The target is a DNA endonuclease I-HmuI-like NUMOD-like domain-containing protein from unclassified Caudoviricetes.

Target sequence: MTLPVVGVSIATGERFTYPSIAAACREGGFQDDCVALCVKGLARHHAGFKWHEEGKEDQAPTPSPQVMAVAELRNAGHTNREIAAIMGVSYGQIRVYAARAVVAGLCKSRKKGERV

Starting antibody Fv, with heavy (HC) and light (LC) chains each numbered sequentially: VH: EVKLHQSGAELVNPGASVKISCKAPGYTFTNYYMEWVKQRPGHGLEWIGEIDPSKGNTNYNEKFKDKATFTADTSSNTAYMQLSSLTSDDSAVYYCAKEEFDYWGQGTTVTVSS VL: DIELTQSPSSMYASLGERVTITCKASQDIEQVLNWFQQKPGKSPKTLIYHATILEDGVPSRFSGSGSGQDYSLIISSLEFEDMGIYYCLQLNEDPLTFGGGTKLELK

Predicted starting complex, target first:
């Protein structure tokens, strides 16, 4: 499934829409993995542009790399206690990252029954 | 089914100690932190701290670090809180709660006699 | 320590009324906040976690909103069974801290 993306120029505010990340790569010369990181909230910008899924370009700032890492580990089935051990980070900090990940829609809440 | 069951009410003398149990069947006990909370009559709720029941690591609210001691027994799926050097200020209802406070015990009333 | 200030401290409301209870944090807590209900003689029960996410089995008339320092619990149409004391809890920073509570009584 293709995902339309929008690049918003940091310098000028000019917007460029592509029907997919692959199209941004082919037509705009952008790096597809870097655009993907921006759309997923893992990077702030690439090649002088902020990158968004089309329709989401005016949304709140993207989550930090730590929040994204916690989200990935939760989606793999790990508990917050396990994630603290895996990442070498305090349990209290993992609790905060997990809450931010859930609020951002990056992983599901433990209470919705999608976990072990 | 997750159900946290706490030990019964305690009437104790000043200066004594009490140990409250929290039996936690219905989920993998060692996968989640256990939280402890104090509620005095007519007062709000205070967080006492938490324990990793697998490793025994504890994190205490500084206010309670010299009052409360947490332990856990993984063979019986039971968490414990010991309160020491009891005074009238320790008279309260004490709760255990599973990580993220999704399940609470029924509470244990501790009354410190005069 | 993060201070949570709930408003009002107590209130009366009629069946079917829309009820709003607020929780103001002394600093930005980034939606790392839970709401609880405690009925007389019972332990607290979680209603909302992460500021906006309804706990399974909680009636859809309950909702949560807010960000930054300002949070609200909303009951869209008050039911008889909704009487009790409501608490907010921030989990953004140790020590975890609770609001002072809001007592909700029927008029």
């Amino acid at each position: 499934m293709t995902l339309p993306v929008v690049g918003v120029s940091i310098a000028t505010g000019e917007r460029f829409t592509y029907p997919s990340i692959a199209a941004a790569c082919r037509e705009g010369g952008f790096q597809d993995d870097c655009v993907a990181l921006c759309v997923k909230g893992l990077a702030r910008h690439h090649a002088g542009f902020k990158w968004h899924e089309e329709g989401k370009e005016d949304q709140a700032p993207t989550p930090s790399p730590q929040v994204m890492a916690v989200a990935e580990l939760r989606n793999a089935g790990h508990t917050n206690r396990e994630i603290a051990a895996i990442m070498g980070v305090s349990y209290g900090q993992i609790r905060v990252y997990a809450a931010r990940a859930v609020v951002a829609g990056l992983c599901k809440s433990r209470k919705k029954g999608e976990r072990v | 089914e997750v159900k946290l069951h706490q030990s019964g009410a305690e009437l104790v003398n000043p200066g004594a100690s009490v140990k409250i149990s929290c039996k936690a069947p219905g989920y993998t006990f060692t996968n989640y932190y256990m939280e402890w909370v104090k509620q005095r009559p007519g007062h709000g709720l205070e967080w006492i701290g938490e324990i990793d029941p697998s490793k025994g690591n504890t994190n205490y609210n500084e206010k309670f670090k010299d009052k409360a001691t947490f332990t856990a027994d993984t063979s019986s799926n039971t968490a414990y809180m010991q309160l020491s050097s009891l005074t009238s200020d320790d008279s309260a209802v004490y709760y255990c709660a599973k990580e993220e406070f999704d399940y609470w015990g029924q509470g244990t009333t501790v009354t410190v006699s005069s | 320590d993060i201070e949570l200030t709930q408003s009002p401290s107590s209130m009366y409301a009629s069946l079917g009324e829309r009820v709003t209870i607020t929780c103001k944090a002394s600093q930005d807590i980034e939606q790392v906040l839970n709401w609880f209900q405690q009925k007389p003689g019972k332990s607290p029960k979680t209603l909302i976690y992460h500021a906006t996410i309804l706990e399974d089995g909680v009636p859809s008339r309950f909702s949560g909103s807010g960000s930054g320092q300002d949070y609200s619990l909303i009951i869209s149409s008050l039911e008889f069974e909704d009487m009790g004391i409501y608490y907010c809890l921030q989990l953004n920073e140790d020590p975890l801290t609770f609001g002072g509570g809001t007592k909700l009584e029927l008029k």

Every structure and outcome here is a computer prediction, with no laboratory measurement behind it.

With HC Asp52→Ser and LC Tyr49→Phe, is the antibody a tighter or a looser binder than at the start? Much looser, by prediction. Asp52 in HC CDR2 forms a salt bridge with target Arg81, and framework LC Tyr49 hydrogen-bonds to target Ser109. The trial removes both a charge and a hydroxyl, and the variant cannot be placed reliably. Either loss could be responsible.

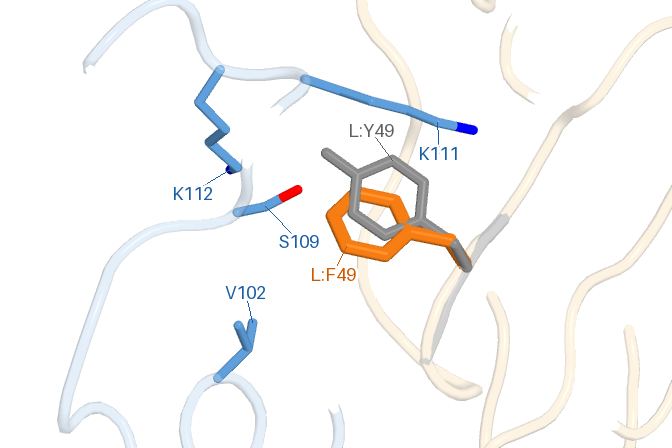
LC Tyr49→Phe, with the old side chain gray, the new one orange, and target Val102, Ser109, Lys111 and Lys112 blue. Here and below, any dashes link polar atoms that lie close in one sampled model; a bond that most other predictions lack is treated as absent in the text.

Should we worry that HC Thr30→Ala and HC Glu99→Trp might wreck binding? Yes, binding is predicted to worsen sharply. HC Thr30 bonds to target Arg81 through its backbone, which alanine retains. Glu99 in HC CDR3 rests against and hydrogen-bonds to target Tyr91, making bulky tryptophan the likelier culprit, though no dependable structure confirms it.

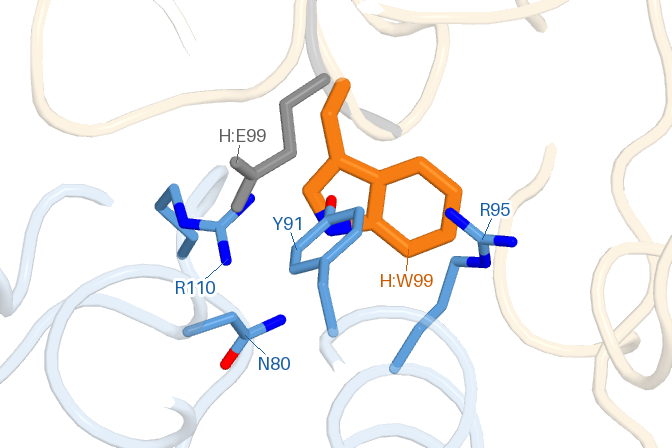
HC Glu99→Trp with target Asn80, Tyr91, Arg95 and Arg110.

How would you rate HC Lys98→Gln with HC Glu99→Val? Very harmful, the prediction says. HC Lys98 has no lasting target contact, although it could support its loop. Valine cannot supply the glutamate's hydrogen bond to target Tyr91, and no convincing complex emerges.

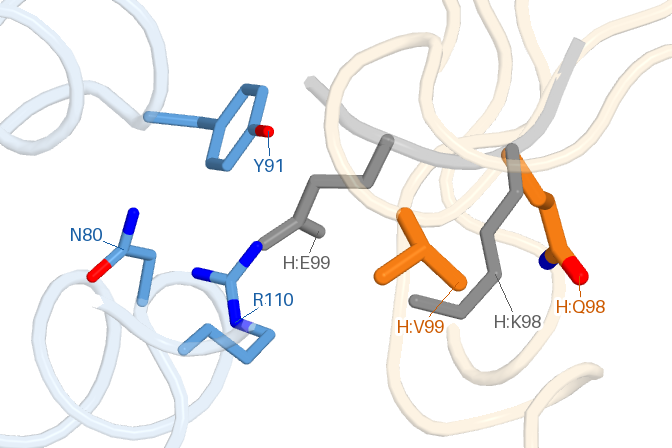
HC Lys98→Gln and Glu99→Val with target Asn80, Tyr91 and Arg110.

Is there any benefit from HC Asp52→Phe alone? None; it is a severe predicted liability. The binding mode becomes uncertain, this time through a single substitution. Target Arg81 seems to need a small acidic partner here, and an aromatic ring cannot form that salt bridge.

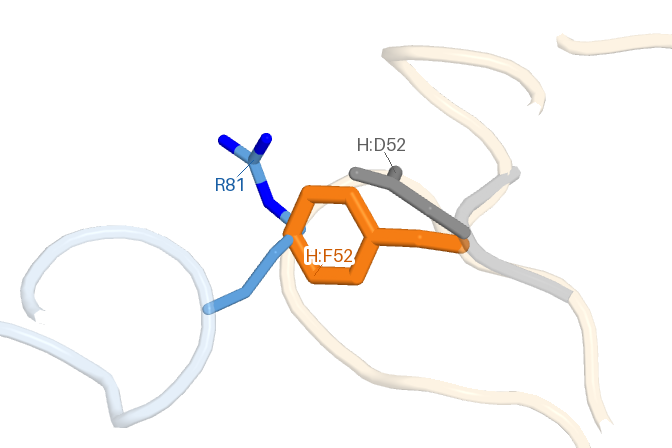
HC Asp52→Phe beside target Arg81.

Do HC Lys98→Glu and HC Glu100→Trp tighten or loosen binding? They are expected to loosen it greatly. One reverses a charge at the base of HC CDR3, and the other replaces the hydrogen-bond partner of target Asn80 with a large ring. The variant has no trustworthy placement, and we cannot separate the two effects.

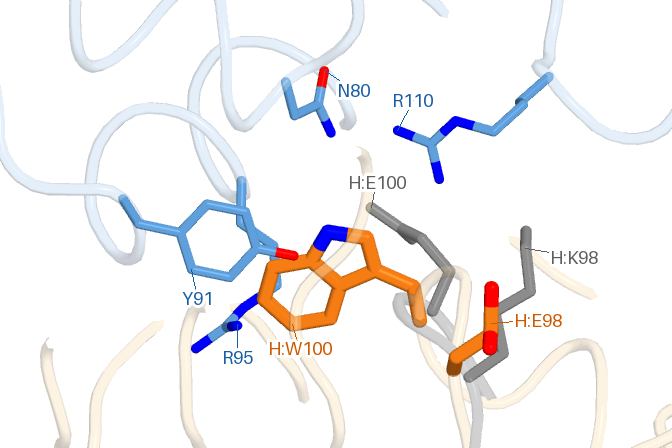
HC Lys98→Glu and Glu100→Trp with target Asn80, Tyr91, Arg95 and Arg110.

Is HC Asn31→Arg cause for concern? No, it is predicted to enhance binding greatly. In HC CDR1, asparagine lies against target Thr79 and bonds to it through the backbone. Arginine keeps both contacts, hydrogen-bonds to the backbone of target Gly77, and forms salt bridges with target Glu82 and Glu114. Its length and positive charge appear to suit this acidic spot.

Elsewhere, HC Glu99 gains a bond to the backbone of target Asn80, while HC Glu100 and LC Glu30 pair with target Arg74 and Arg44, respectively. This variant becomes the current lead.

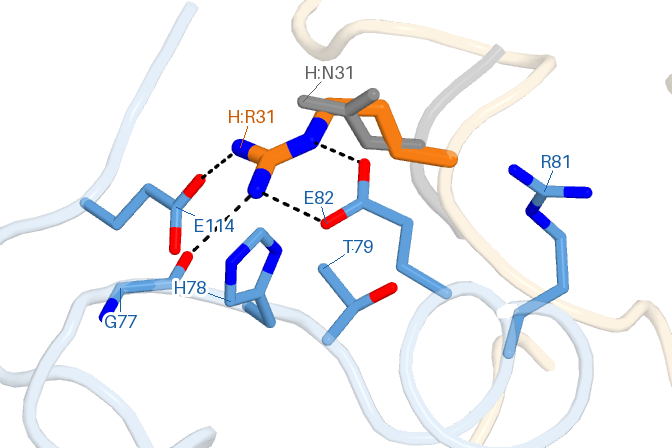
HC Asn31→Arg with target Gly77, Thr79, Glu82 and Glu114.

What is your verdict on HC Asp52→Gln with LC Tyr49→Leu? Strongly harmful, as modelled. LC Leu49 lies against target Arg110, as the current lead's tyrosine does, but neutral HC Gln52 loses hold of target Arg81. The antibody shifts, and although HC Glu50 picks up that arginine, HC Thr30 and Arg31 lose their backbone bonds to target Arg81 and Thr79. The missing aspartate is again the natural suspect.

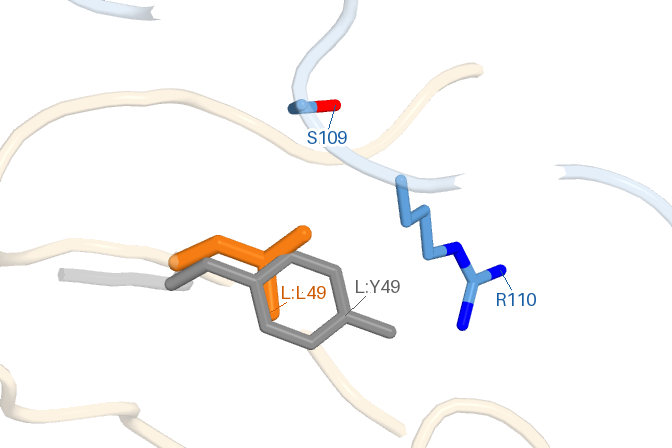
LC Tyr49→Leu with target Ser109 and Arg110.

Does binding gain anything from HC Glu99→Leu and LC Asn92→Leu? No, a large loss is predicted. Asn92 in LC CDR3 only grazes target Val96 and Arg100, whereas HC Glu99 now hydrogen-bonds to target Asn80 and Tyr91. A leucine side chain can make neither bond, which may be why no clear binding mode appears.

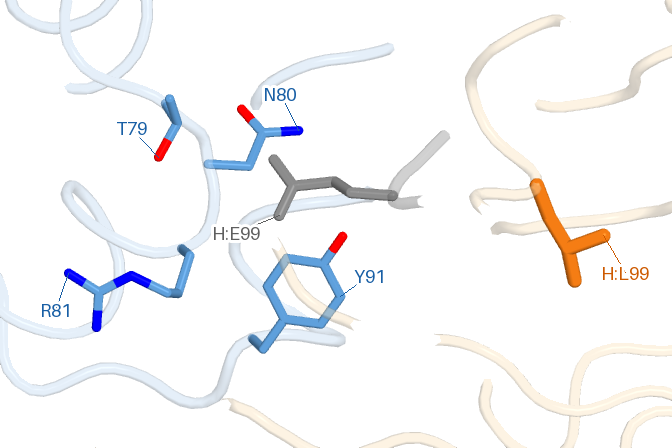
HC Glu99→Leu with target Thr79, Asn80, Arg81 and Tyr91.

Relative to the current lead, is HC Glu99→His tighter or looser? Far looser, by prediction. Histidine can form hydrogen bonds, yet this variant also lacks a reliable placement. Polarity alone seems insufficient beside target Asn80 and Tyr91, so glutamate's charge or shape probably matters.

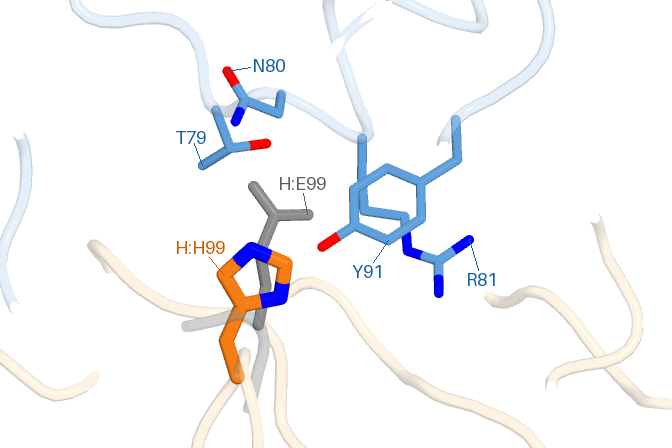
HC Glu99→His with target Thr79, Asn80, Arg81 and Tyr91.

Should we fear for binding with HC Tyr33→Phe and HC Glu50→Arg? Yes, it is expected to weaken. Phenylalanine preserves the ring's contacts with target Arg81 and Tyr91. HC Arg50 still touches that tyrosine, but puts a positive charge beside target Arg95, where glutamate made a salt bridge. The antibody shifts and HC Glu35 also loses its bridge to that arginine, plausibly a consequence of the repulsion.

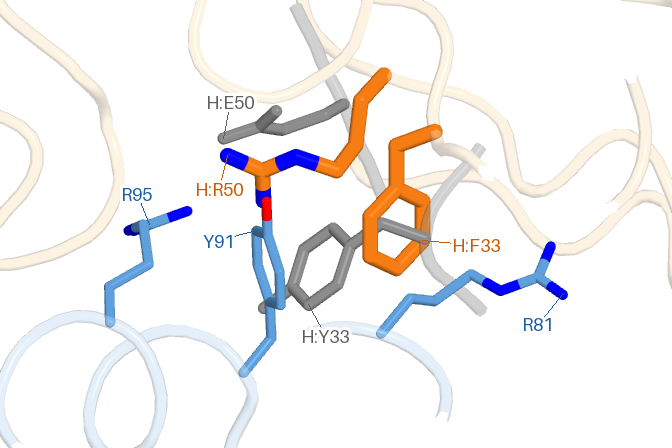
HC Tyr33→Phe and Glu50→Arg with target Arg81, Tyr91 and Arg95.

How should we judge HC Tyr33→Asp with LC Leu96→Tyr? Very harmful to predicted binding. Aspartate removes the ring lying against target Arg81 and Tyr91, while tyrosine adds bulk where LC Leu96 meets target Arg95. Lost packing and crowding are both possible, with no credible structure to distinguish them.

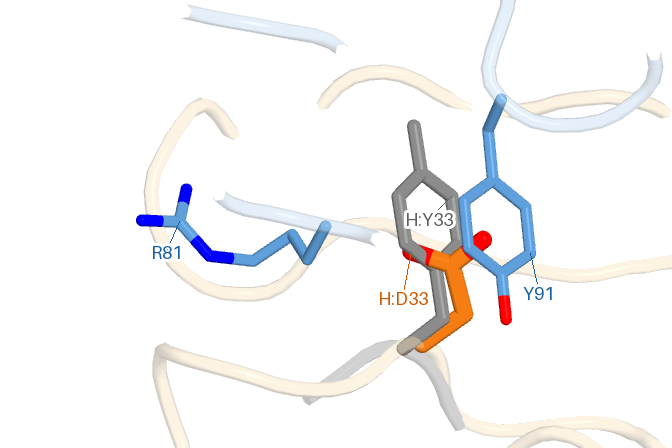
HC Tyr33→Asp with target Arg81 and Tyr91.

Any advantage in HC Asp52→Trp with LC His50→Tyr? None; the computed penalty is large. The salt bridge to target Arg81 is sacrificed, and a larger ring replaces the LC CDR2 histidine against target Val102 and Ala99. The complex is left uncertain. Given the phenylalanine trial, the HC substitution could suffice, so we learn little about the LC one.

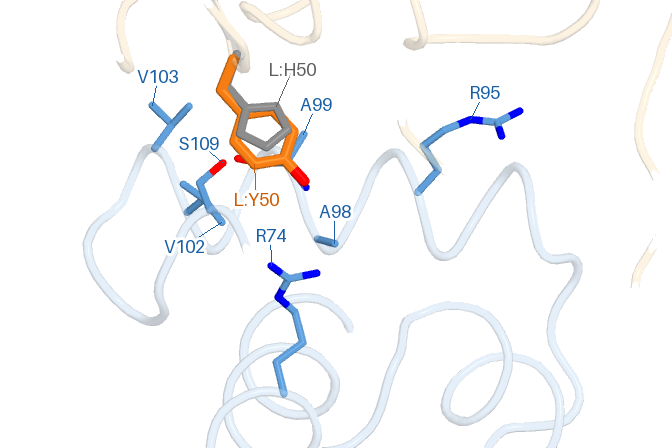
LC His50→Tyr with target Ala99, Val102, Val103 and Ser109.

Would HC Ser54→Tyr and LC Tyr49→Thr make a tighter or a looser binder? Tighter, the prediction says. Serine in HC CDR2 hardly reaches target Arg81, whereas tyrosine lies against it, as aromatic rings often do with arginine. The smaller LC Thr49 gives up packing with target Arg110 and just brushes target Ser109, while neighbouring LC His50 gains contact with target Val103. Either substitution may contribute, and both enter the current lead.

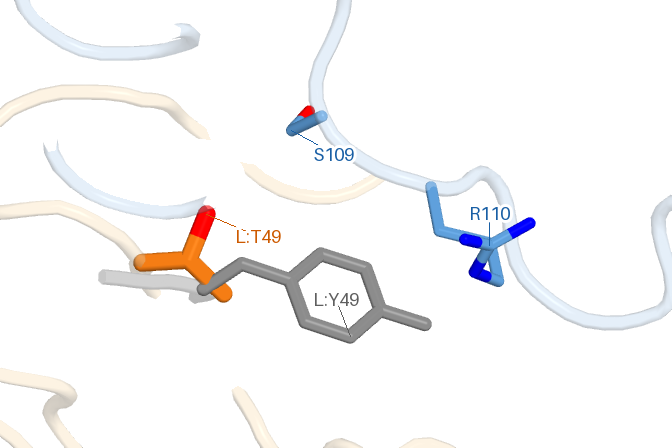
LC Tyr49→Thr with target Ser109 and Arg110.

Might HC Thr28→Tyr and HC Asp102→Glu spoil binding? No, they are predicted to improve it. Neither original residue touches the target consistently. Now HC Tyr28 meets target Glu114 and HC Glu102 meets target Arg110, suggesting that added reach helps. HC Glu100 trades its bridge with target Arg74 for a hydrogen bond to target Asn80 and a backbone bond to target Arg110, while HC Glu99 loses its bond to that asparagine. Both substitutions are carried forward.

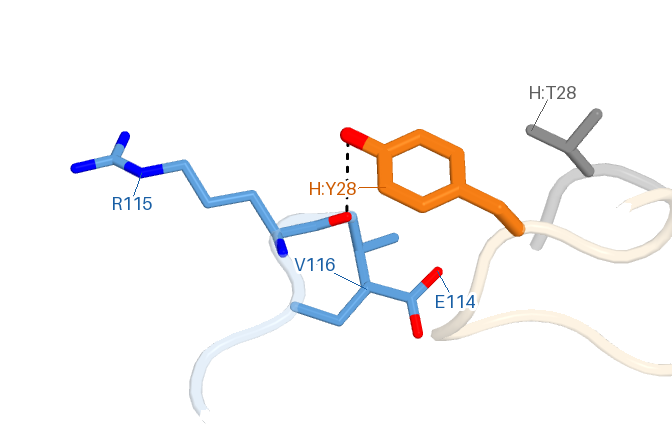
HC Thr28→Tyr with target Glu114, Arg115 and Val116.

How does HC Phe101→Ile rate? Harmful, by prediction. This HC CDR3 phenylalanine only skims target Arg110, and isoleucine makes no lasting contact, so direct interactions explain little. However, HC Glu100 loses its backbone bond to target Arg110 while gaining contact with target Arg95, and HC Tyr32 stops packing against target Glu114. The ring may help hold the loops in position.

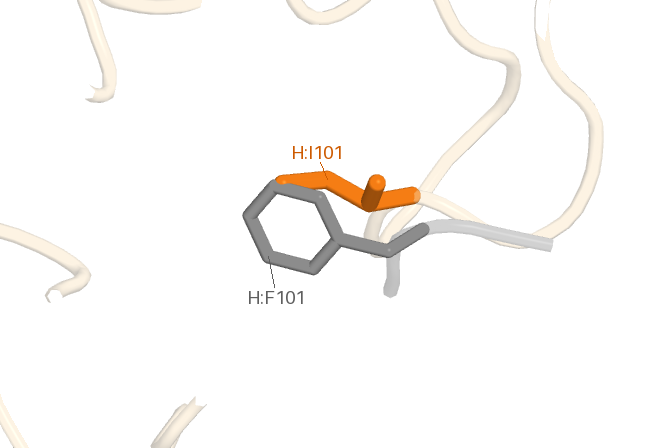
HC Phe101→Ile, with no target residue near enough to show.

Is anything gained from LC Val32→Phe and LC Leu96→Asp? No, predicted binding falls steeply. LC Val32 fits against target Ala99, where phenylalanine may be too large. Aspartate near target Arg95 sounds attractive, but it removes leucine's nonpolar surface where acids already gather. Without a reliable complex, both explanations remain tentative.

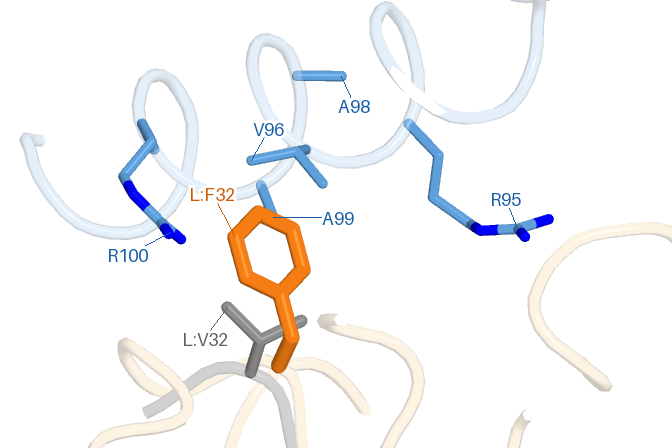
LC Val32→Phe with target Arg95, Val96, Ala99 and Arg100.

Is binding tighter or looser with LC His50→Gln and LC Leu96→Trp? Much looser, as computed. Glutamine keeps the histidine's contacts with target Ala99 and Val103 but loses target Val102 and Ser109. Tryptophan still meets target Arg95 and also reaches target Gly92. The antibody shifts, however, losing contacts with target Arg100, Arg110 and Glu114. Extra bulk or the missing histidine may unseat it, and the current lead stands.

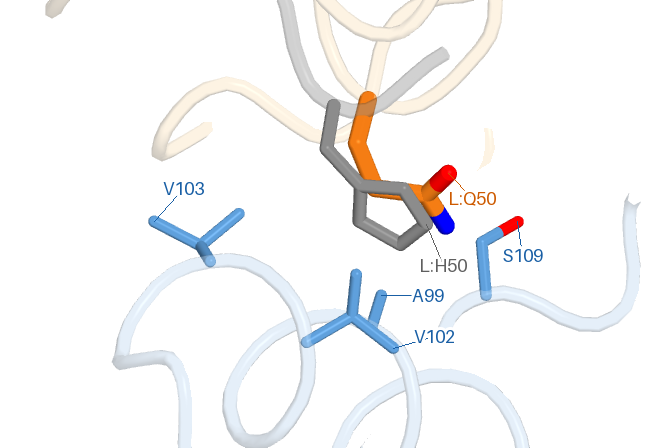
LC His50→Gln with target Ala99, Val102, Val103 and Ser109.

The best design therefore carries HC Thr28→Tyr, Asn31→Arg, Ser54→Tyr and Asp102→Glu, together with LC Tyr49→Thr. Its complex is modelled confidently, and it is predicted to bind far better than the start.

Final sequence: VH: EVKLHQSGAELVNPGASVKISCKAPGYYFTRYYMEWVKQRPGHGLEWIGEIDPYKGNTNYNEKFKDKATFTADTSSNTAYMQLSSLTSDDSAVYYCAKEEFEYWGQGTTVTVSS VL: DIELTQSPSSMYASLGERVTITCKASQDIEQVLNWFQQKPGKSPKTLITHATILEDGVPSRFSGSGSGQDYSLIISSLEFEDMGIYYCLQLNEDPLTFGGGTKLELK

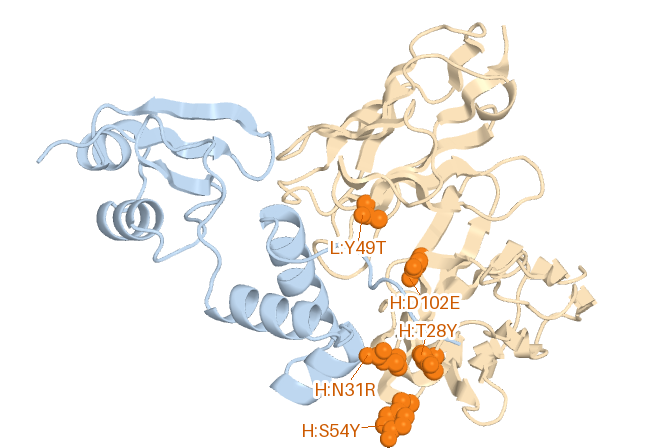
The final complex, with the target pale blue, the binder pale orange and the substituted side chains as orange spheres.

So what does this target want? The predictions favor acids facing its basic residues: HC Asp52 at target Arg81, HC Glu35, HC Glu50 and LC Asp94 around target Arg95, and LC Glu30 at target Arg44, Lys50 and Arg100. They also favor HC Glu99 and Glu100 as hydrogen-bond partners for target Tyr91 and Asn80. The clearest single gain is a long positive side chain at HC 31, within reach of target Gly77 and Glu82.

For packing, they favor rings at HC 33 and 101, with LC Val32, His50 and Leu96 kept against the helical surface from target Arg95 to Val103. HC Tyr54 with LC Thr49, and HC Tyr28 with HC Glu102, are supported only as pairs. They argue against replacing HC Asp52, Glu99 or Phe101 and, less conclusively because the substitutions come paired, against a positive charge at HC 50 or large rings at LC 32 and 96.